# A nanobody against a HicA family toxin

A tyrosine stands beside a phenylalanine on a helix of the target, a bacterial HicA family toxin from a type II toxin-antitoxin system. The binder is a nanobody. All structures here are computer models, and all effects on binding are predicted from them, not measured.

Target: MAKKKKREFYRKNFADLSIKIPWKYFKDILIKNFGFEMESKRGSVRVFVREDQRFTVHKPHGKGDSFVSKWARKRAIEVLDALGLLDKEN

Starting binder: EVQLVESGGGLVQPGGSLRLSCTTSTSIDSFFSTGWYRQAPGKQRELVASISVDGITDYADSMKGRFTISRDNARNTVFLEMNNLTTEDTAVYYCNALGPEGGRVFEEYWGQGTQVTVSS

Predicted complex (target, then binder):
Amino acid sequence: MAKKKKREFYRKNFADLSIKIPWKYFKDILIKNFGFEMESKRGSVRVFVREDQRFTVHKPHGKGDSFVSKWARKRAIEVLDALGLLDKEN
Amino acid sequence: EVQLVESGGGLVQPGGSLRLSCTTSTSIDSFFSTGWYRQAPGKQRELVASISVDGITDYADSMKGRFTISRDNARNTVFLEMNNLTTEDTAVYYCNALGPEGGRVFEEYWGQGTQVTVSS
């Protein structure tokens, strides 16, 4: 896949706040695809760690299909950009 | 609508090989990931292998070294090459894709499955 199309996928579908992402896929994408470690803290607090980057999110509350907040998704994209993980060359 | 069509299943002897194919009705670049699950009689459906839009692969531990996932974006096809098959690999193999194609929610799409039977 071309580098431009790969970045467009994440901008369009992962960062687009009109698209809902269940927590399980958000977590699995960060851990399995992007190599983060996740630490469970008290309550709903989850910390994603990779290299010199870390960011904290709240696991969504509610029954059934728990969706990741827009804030958590924006933070994830910012950290992925900072790590250079949205480019094919990295 | 999203359609996933598997092919390549069949009967094979222990130690043999098979190549499964899954053709998608839309570009495989429209999904976050595509891959394969399997379900043996009396067992839960389990991941076999997946490949993300980034080319990142994920294999279940029991398939390590024997199975290879790959894709041909030009043909909207994802492949599973299976080598050194044993009777424990007998299952229905399902193509799977993850993403918001056709909707505004990340969700999983499934093919109808293809039977793989390993028997001497």

Numbering is sequential along each chain and follows no antibody scheme. Mutations are always in the binder, and each round modifies the best design so far and is compared with it.

## CDR1 and CDR2 at the target's helices

Q: Round 1. True or false: V53T + D54K would boost predicted affinity.

A: False; predicted affinity goes down. Binder V53 rests against target F9 and Y10, while binder D54 forms a salt bridge with target K6 and hydrogen bonds with target Y10 and N33. The variant has no reliable pose. Lysine may be repelled by that K6, though the more polar threonine could also matter.

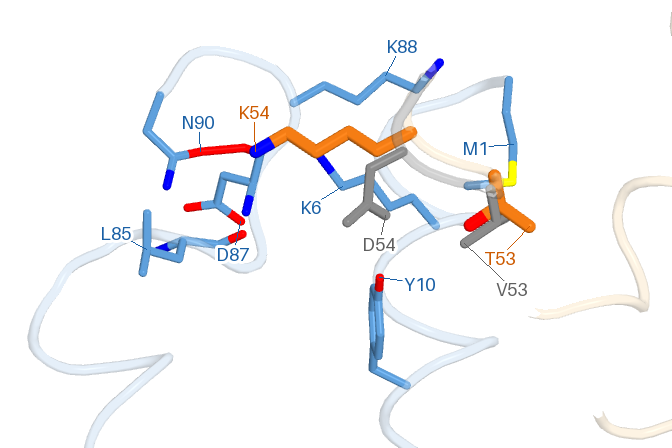
D54K and V53T, laid onto the earlier pose near target K6 and Y10, with old side chains gray, new ones orange and target residues blue. Only one of the repeated predictions is pictured each time, with dashes for its possible hydrogen bonds; the text follows the consensus of the predictions, so the two can differ.

Q: Round 2. What's the binding verdict on F31L + D54H?

A: Unfavorable: weaker predicted binding. Binder F31 only grazes target F9, so losing the acid at 54 is the likelier cause. The variant's placement is too uncertain to confirm this.

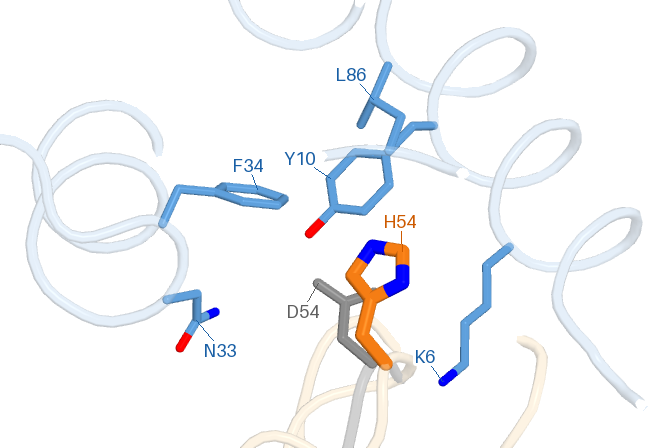
D54H near target K6, Y10 and N33.

Q: Round 3. Up, down or flat: how does S27I + S30L + F32A affect predicted binding?

A: Down. The binder's two serines make little or no contact, but its F32 nestles among target F9, Y10, I29 and N33. Alanine probably leaves that largely hydrophobic space unfilled, and no trustworthy pose emerges.

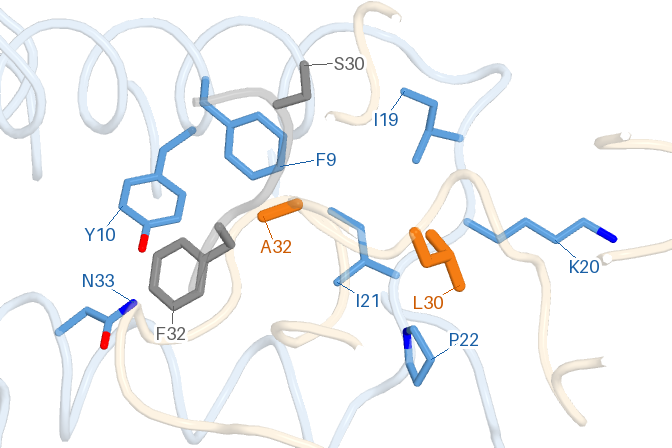
F32A and S30L with target F9, Y10 and N33.

## Around the rim of the site

Q: Round 4. Would D54E + P100L + E107R make a stronger or weaker candidate?

A: Stronger, the prediction suggests, and all three carry forward. Binder E54 lies against target Y10 and F34 but loses the aspartate's salt bridge and hydrogen bonds. Binder L100 meets target N13 and I19, as proline did, and position 107 still has no steady contact. New backbone hydrogen bonds link binder F32 to target N33 and binder V53 to target K6. With contacts both gained and lost, the cause is unclear.

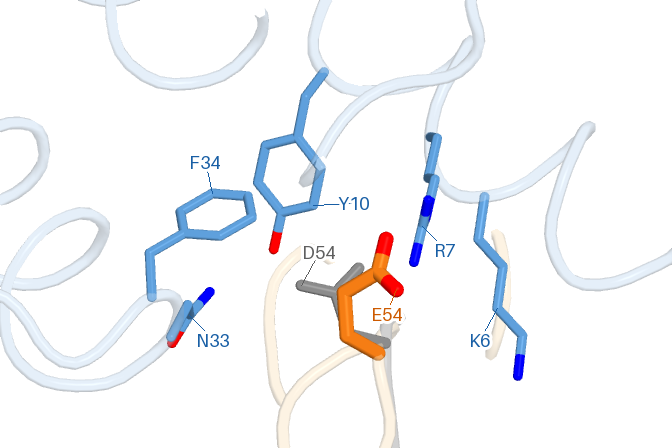
D54E beside target K6, Y10 and F34.

Q: Round 5. Characterize the effect of D29S + I56T + E101D.

A: Very unfavorable: predicted binding suffers badly, with no dependable pose. Binder I56 rests on target N33, whereas binder D29 and E101 hardly engage the target. Such sparse contacts do not explain so large a drop.

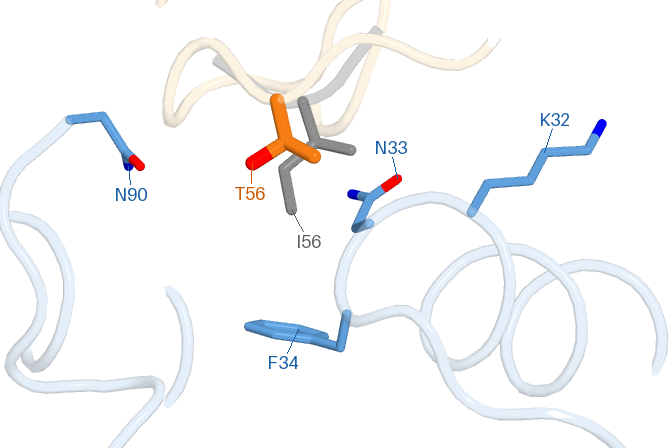
I56T near target K32, N33 and F34.

## The helix carrying target K32 and N33

Q: Round 6. True or false: S33N + D58H would raise predicted affinity.

A: True, predicted affinity goes up, and both mutations stay. Binder S33 has no steady partner, but the longer asparagine hydrogen bonds to target D28 and N33. Histidine lies against target K32, which the aspartate only brushes. Binder Y37, L47 and S50 also close around that lysine, plausibly outweighing contacts lost elsewhere.

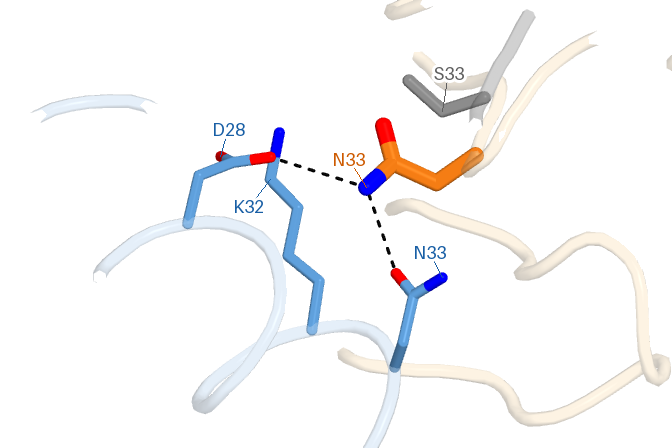
S33N with target D28, K32 and N33.

Q: Round 7. What's the verdict on I56R + H58Y + R104M?

A: Favorable: stronger predicted binding, so all three are kept. Binder Y58 extends histidine's contact with target K32 to I31. Binder R56 and M104 turn glancing contacts into firmer ones, the former with target N33 and F34, the latter with target I19. Binder F32 also reaches target F14. Broader packing may offset bringing R56 near the like charge of target R50.

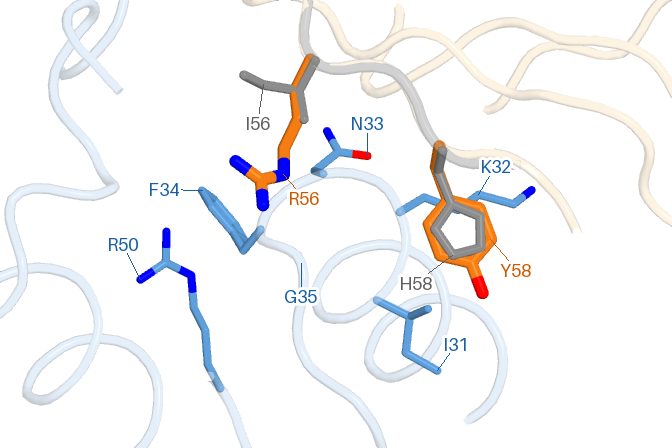
I56R and H58Y with target I31, K32, N33, F34 and R50.

Q: Round 8. Up, down or flat: where does E54D + R56I take predicted binding?

A: Flat, so neither is adopted here. Aspartate adds contact with target K6 and a hydrogen bond to target Y10. Isoleucine gives up arginine's packing against target N33 and F34, but also its possible repulsion. These effects may cancel.

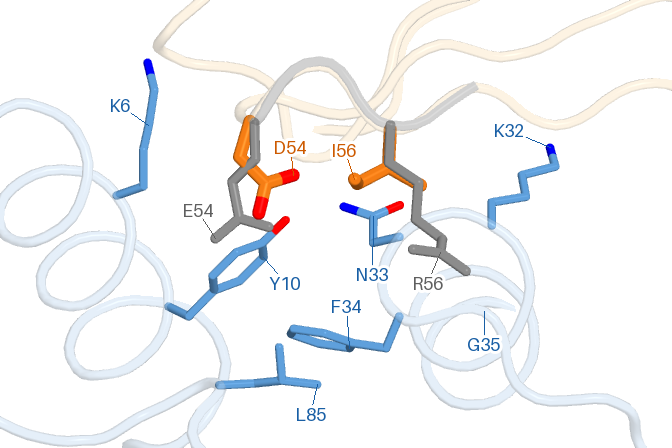
E54D and R56I near target K6, Y10, N33 and F34.

Q: Round 9. Would S30R + N33S + R56I be a stronger or weaker candidate?

A: Much weaker, by prediction. Serine loses the binder asparagine's hydrogen bonds to target D28 and N33, and I56 only skims the helix. Position 30 grazes target F9 before and after. Binder Y37 also loses its bond to target K32, and binder D29 its salt bridge to target K6. No single mutation can be blamed.

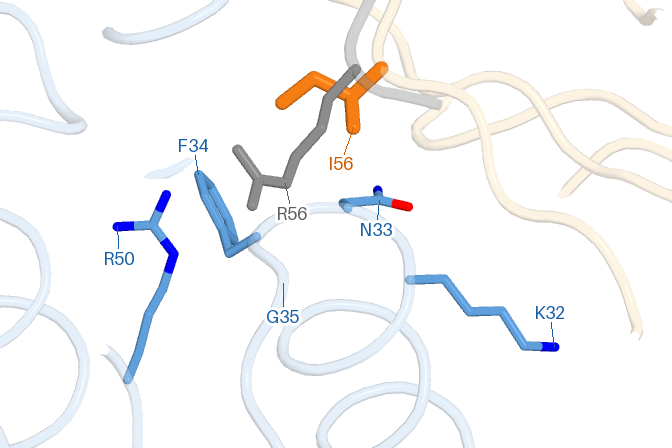
R56I near target K32, N33 and F34.

## The center of the interface

Q: Round 10. Characterize the effect of S30G + F32I + S52F + E54I.

A: Very unfavorable: modelled binding falls sharply, and the pose is unresolved. Isoleucines replace the binder's ring among target F9, Y10, N13, F14 and I29 and its acid beside target Y10. Phenylalanine may also be too bulky where binder S52 meets target N33.

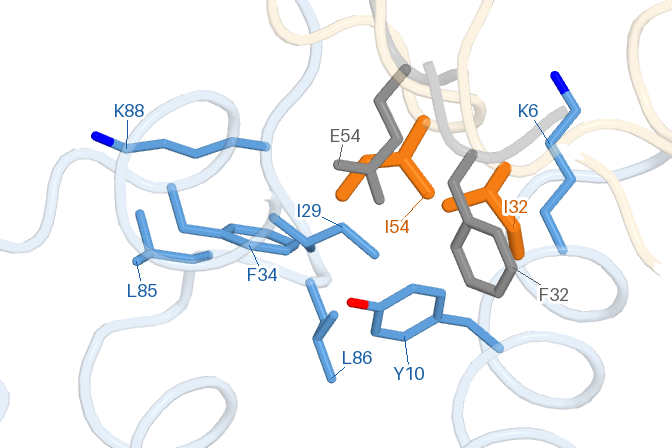
E54I and F32I near target K6, Y10 and I29.

Q: Round 11. True or false: S50A + S52K + L98E would improve predicted affinity.

A: False; predicted affinity drops steeply, without a credible pose. The binder's serines sit against target K32 and N33, where lysine may not fit. Glutamate puts a charge where binder L98 covers target Y25 and I29, which is probably costly too.

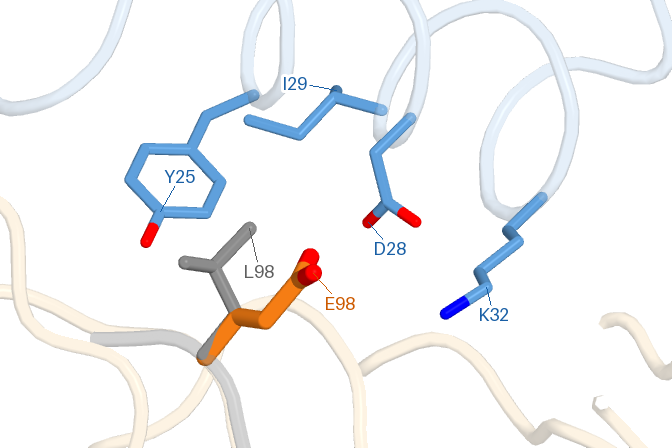
L98E, laid onto the earlier pose, near target Y25, D28 and I29.

Q: Round 12. What's the verdict on F31N + N33G + S50K + S52R?

A: Unfavorable: far weaker predicted binding, and again no settled pose. Glycine removes the side chain bonded to target D28 and N33. Long, positive residues in place of the binder's serines could crowd the helix and repel target K32.

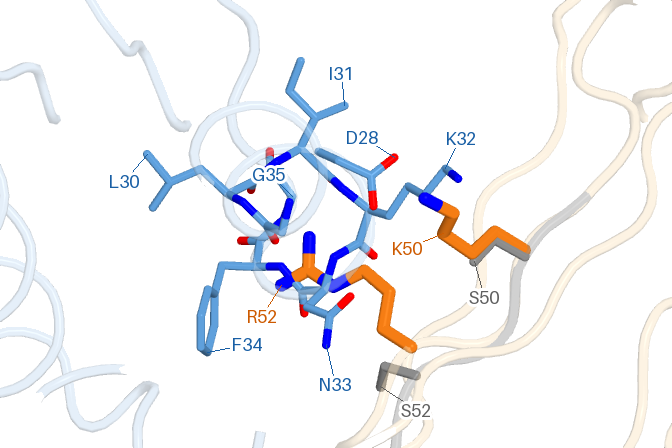
S52R and S50K, laid onto the earlier pose, near target K32 and N33.

## Binder position 33 and its surroundings

Q: Round 13. Up, down or flat: what does N33D + R56M do to predicted binding?

A: Far down. Methionine keeps arginine's contacts with target N33 and F34. Aspartate gains a salt bridge to target K32 but loses the hydrogen bond to target D28, a fellow acid that may repel it. Binder Y37 and L47 also let go of target K32.

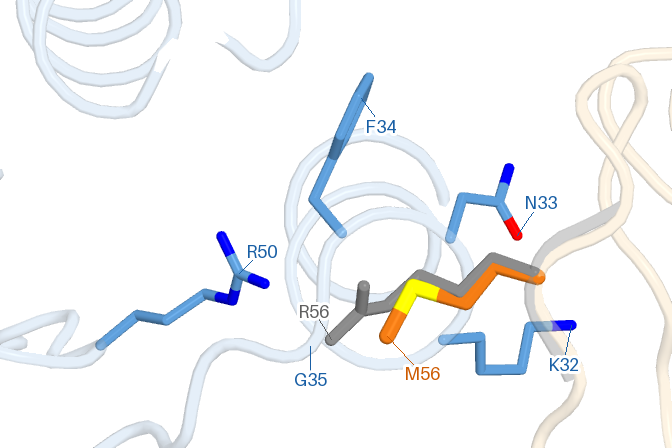
R56M beside target N33 and F34.

Q: Round 14. Would N33S + Y58D make a stronger or weaker candidate?

A: Neither; it is predicted to be about equivalent and is not kept. Serine has no steady contact, and binder Y37, L47 and S50 release target K32. Binder D58 trades tyrosine's packing for a salt bridge to that lysine, which may compensate.

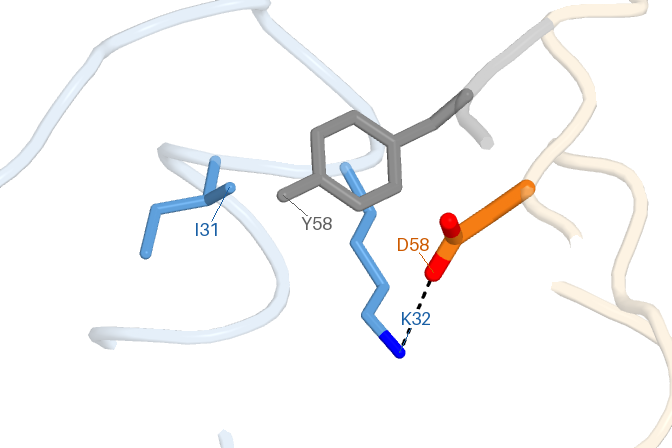
Y58D with target I31 and K32.

Q: Round 15. Characterize the effect of N33T + M104I.

A: Unfavorable: predicted binding suffers. Isoleucine preserves methionine's contact with target I19. Threonine still bonds to target N33 but misses target D28, perhaps contributing to the decline. Binder F32 also loses target F14.

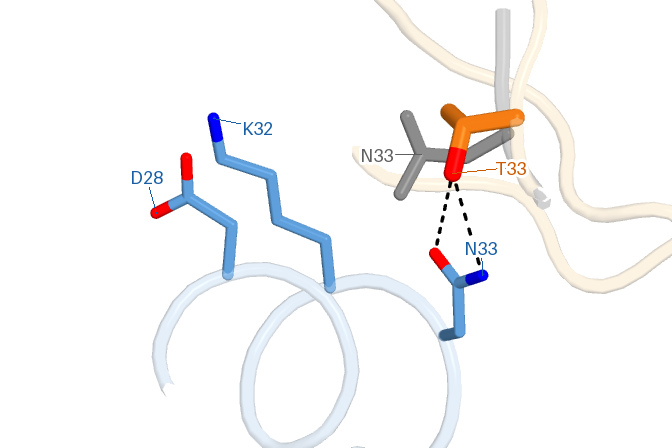
N33T with target D28, K32 and N33.

Q: Round 16. True or false: S30Y + N33L + R56Y would boost predicted affinity.

A: False; predicted affinity goes far down. Binder Y30 finds no steady partner, while binder Y56 lies along target K32, N33 and G35. Leucine covers target D28, K32 and N33 without asparagine's hydrogen bonds, probably a poor match for these polar groups. Binder F32 also loses its backbone bond to target N33.

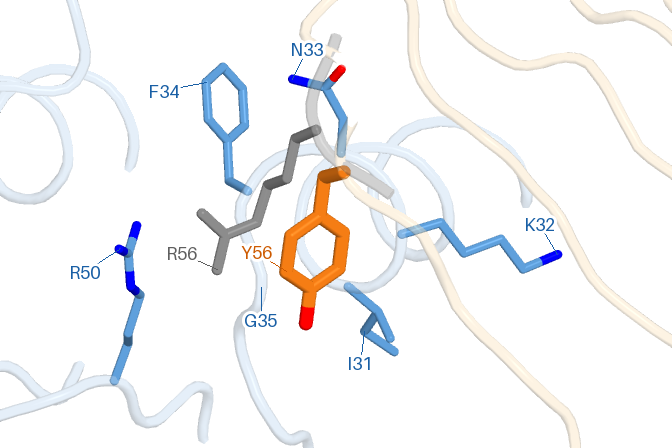
R56Y near target K32, N33 and G35.

## CDR2 and CDR3 at the target's loops

Q: Round 17. What's the verdict on E54D + R56I + M104R + F106P?

A: Favorable: stronger predicted binding, and all four are kept. Binder D54 gains a salt bridge to target R7 and a hydrogen bond to target Y10, while I56 loosens its hold on the helix. That pair is neutral in round 8, which points to the CDR3 mutations.

Binder R104 keeps methionine's contact with target I19 and adds a salt bridge to target D16, a hydrogen bond to target S18 and backbone pairing with target K20. Binder P106 touches only target I21, far less than phenylalanine does, but binder V105 now meets target P22 and F67. Proline may reshape the loop to suit arginine, which lacks that salt bridge in the starting design.

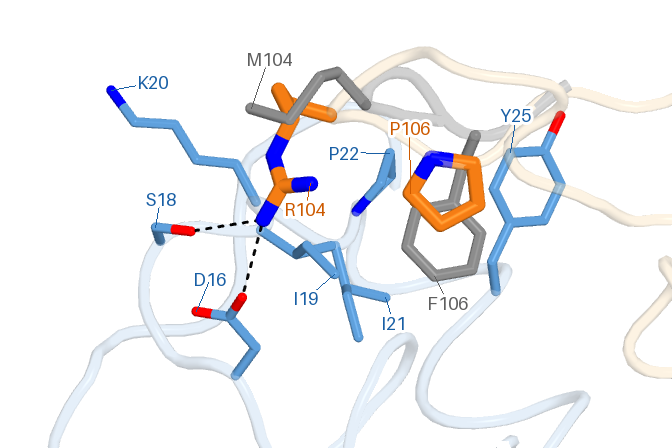
F106P and M104R along target D16, S18, I19, K20 and I21.

## What the target asks of a binder

The round 17 design is the best overall, with a confidently modelled interface and far better predicted binding than the start. Its net mutations are S33N + D58Y + P100L + F106P + E107R.

Final binder: EVQLVESGGGLVQPGGSLRLSCTTSTSIDSFFNTGWYRQAPGKQRELVASISVDGITYYADSMKGRFTISRDNARNTVFLEMNNLTTEDTAVYYCNALGLEGGRVPREYWGQGTQVTVSS

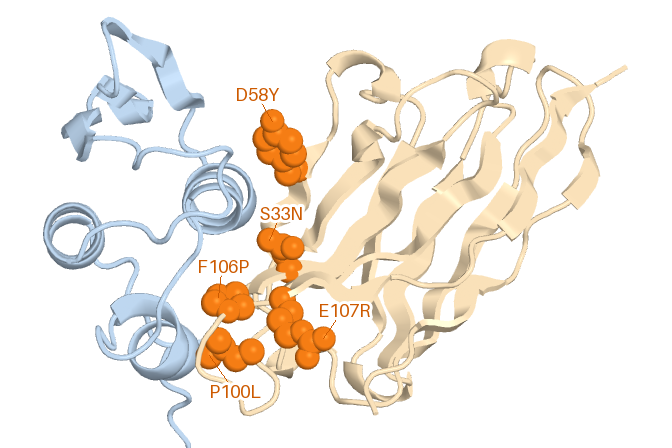
The final complex, with the target pale blue, the binder pale orange and side chains that differ from the start as orange spheres.

The predictions favor a hydrophobic center: binder F32 among target F9, Y10, F14 and I29, flanked by binder V53, L98 and L100. They favor an acid at binder 54, near target Y10 and its basic neighbors, and asparagine at binder 33 to bridge target D28 and N33. Target K32 suits small residues at binder 50 and 52, with binder Y37, L47 and Y58 around it. Along the target's D16 to P22 loop, the preference is for binder R104 together with P106.

The predictions argue against replacing the ring at binder 32, removing the acid at 54, adding bulk or positive charge at 50 and 52, charging 98, or placing an acid or a hydrophobic residue at 33. Because mutations always come in groups here, each single-position preference remains an inference.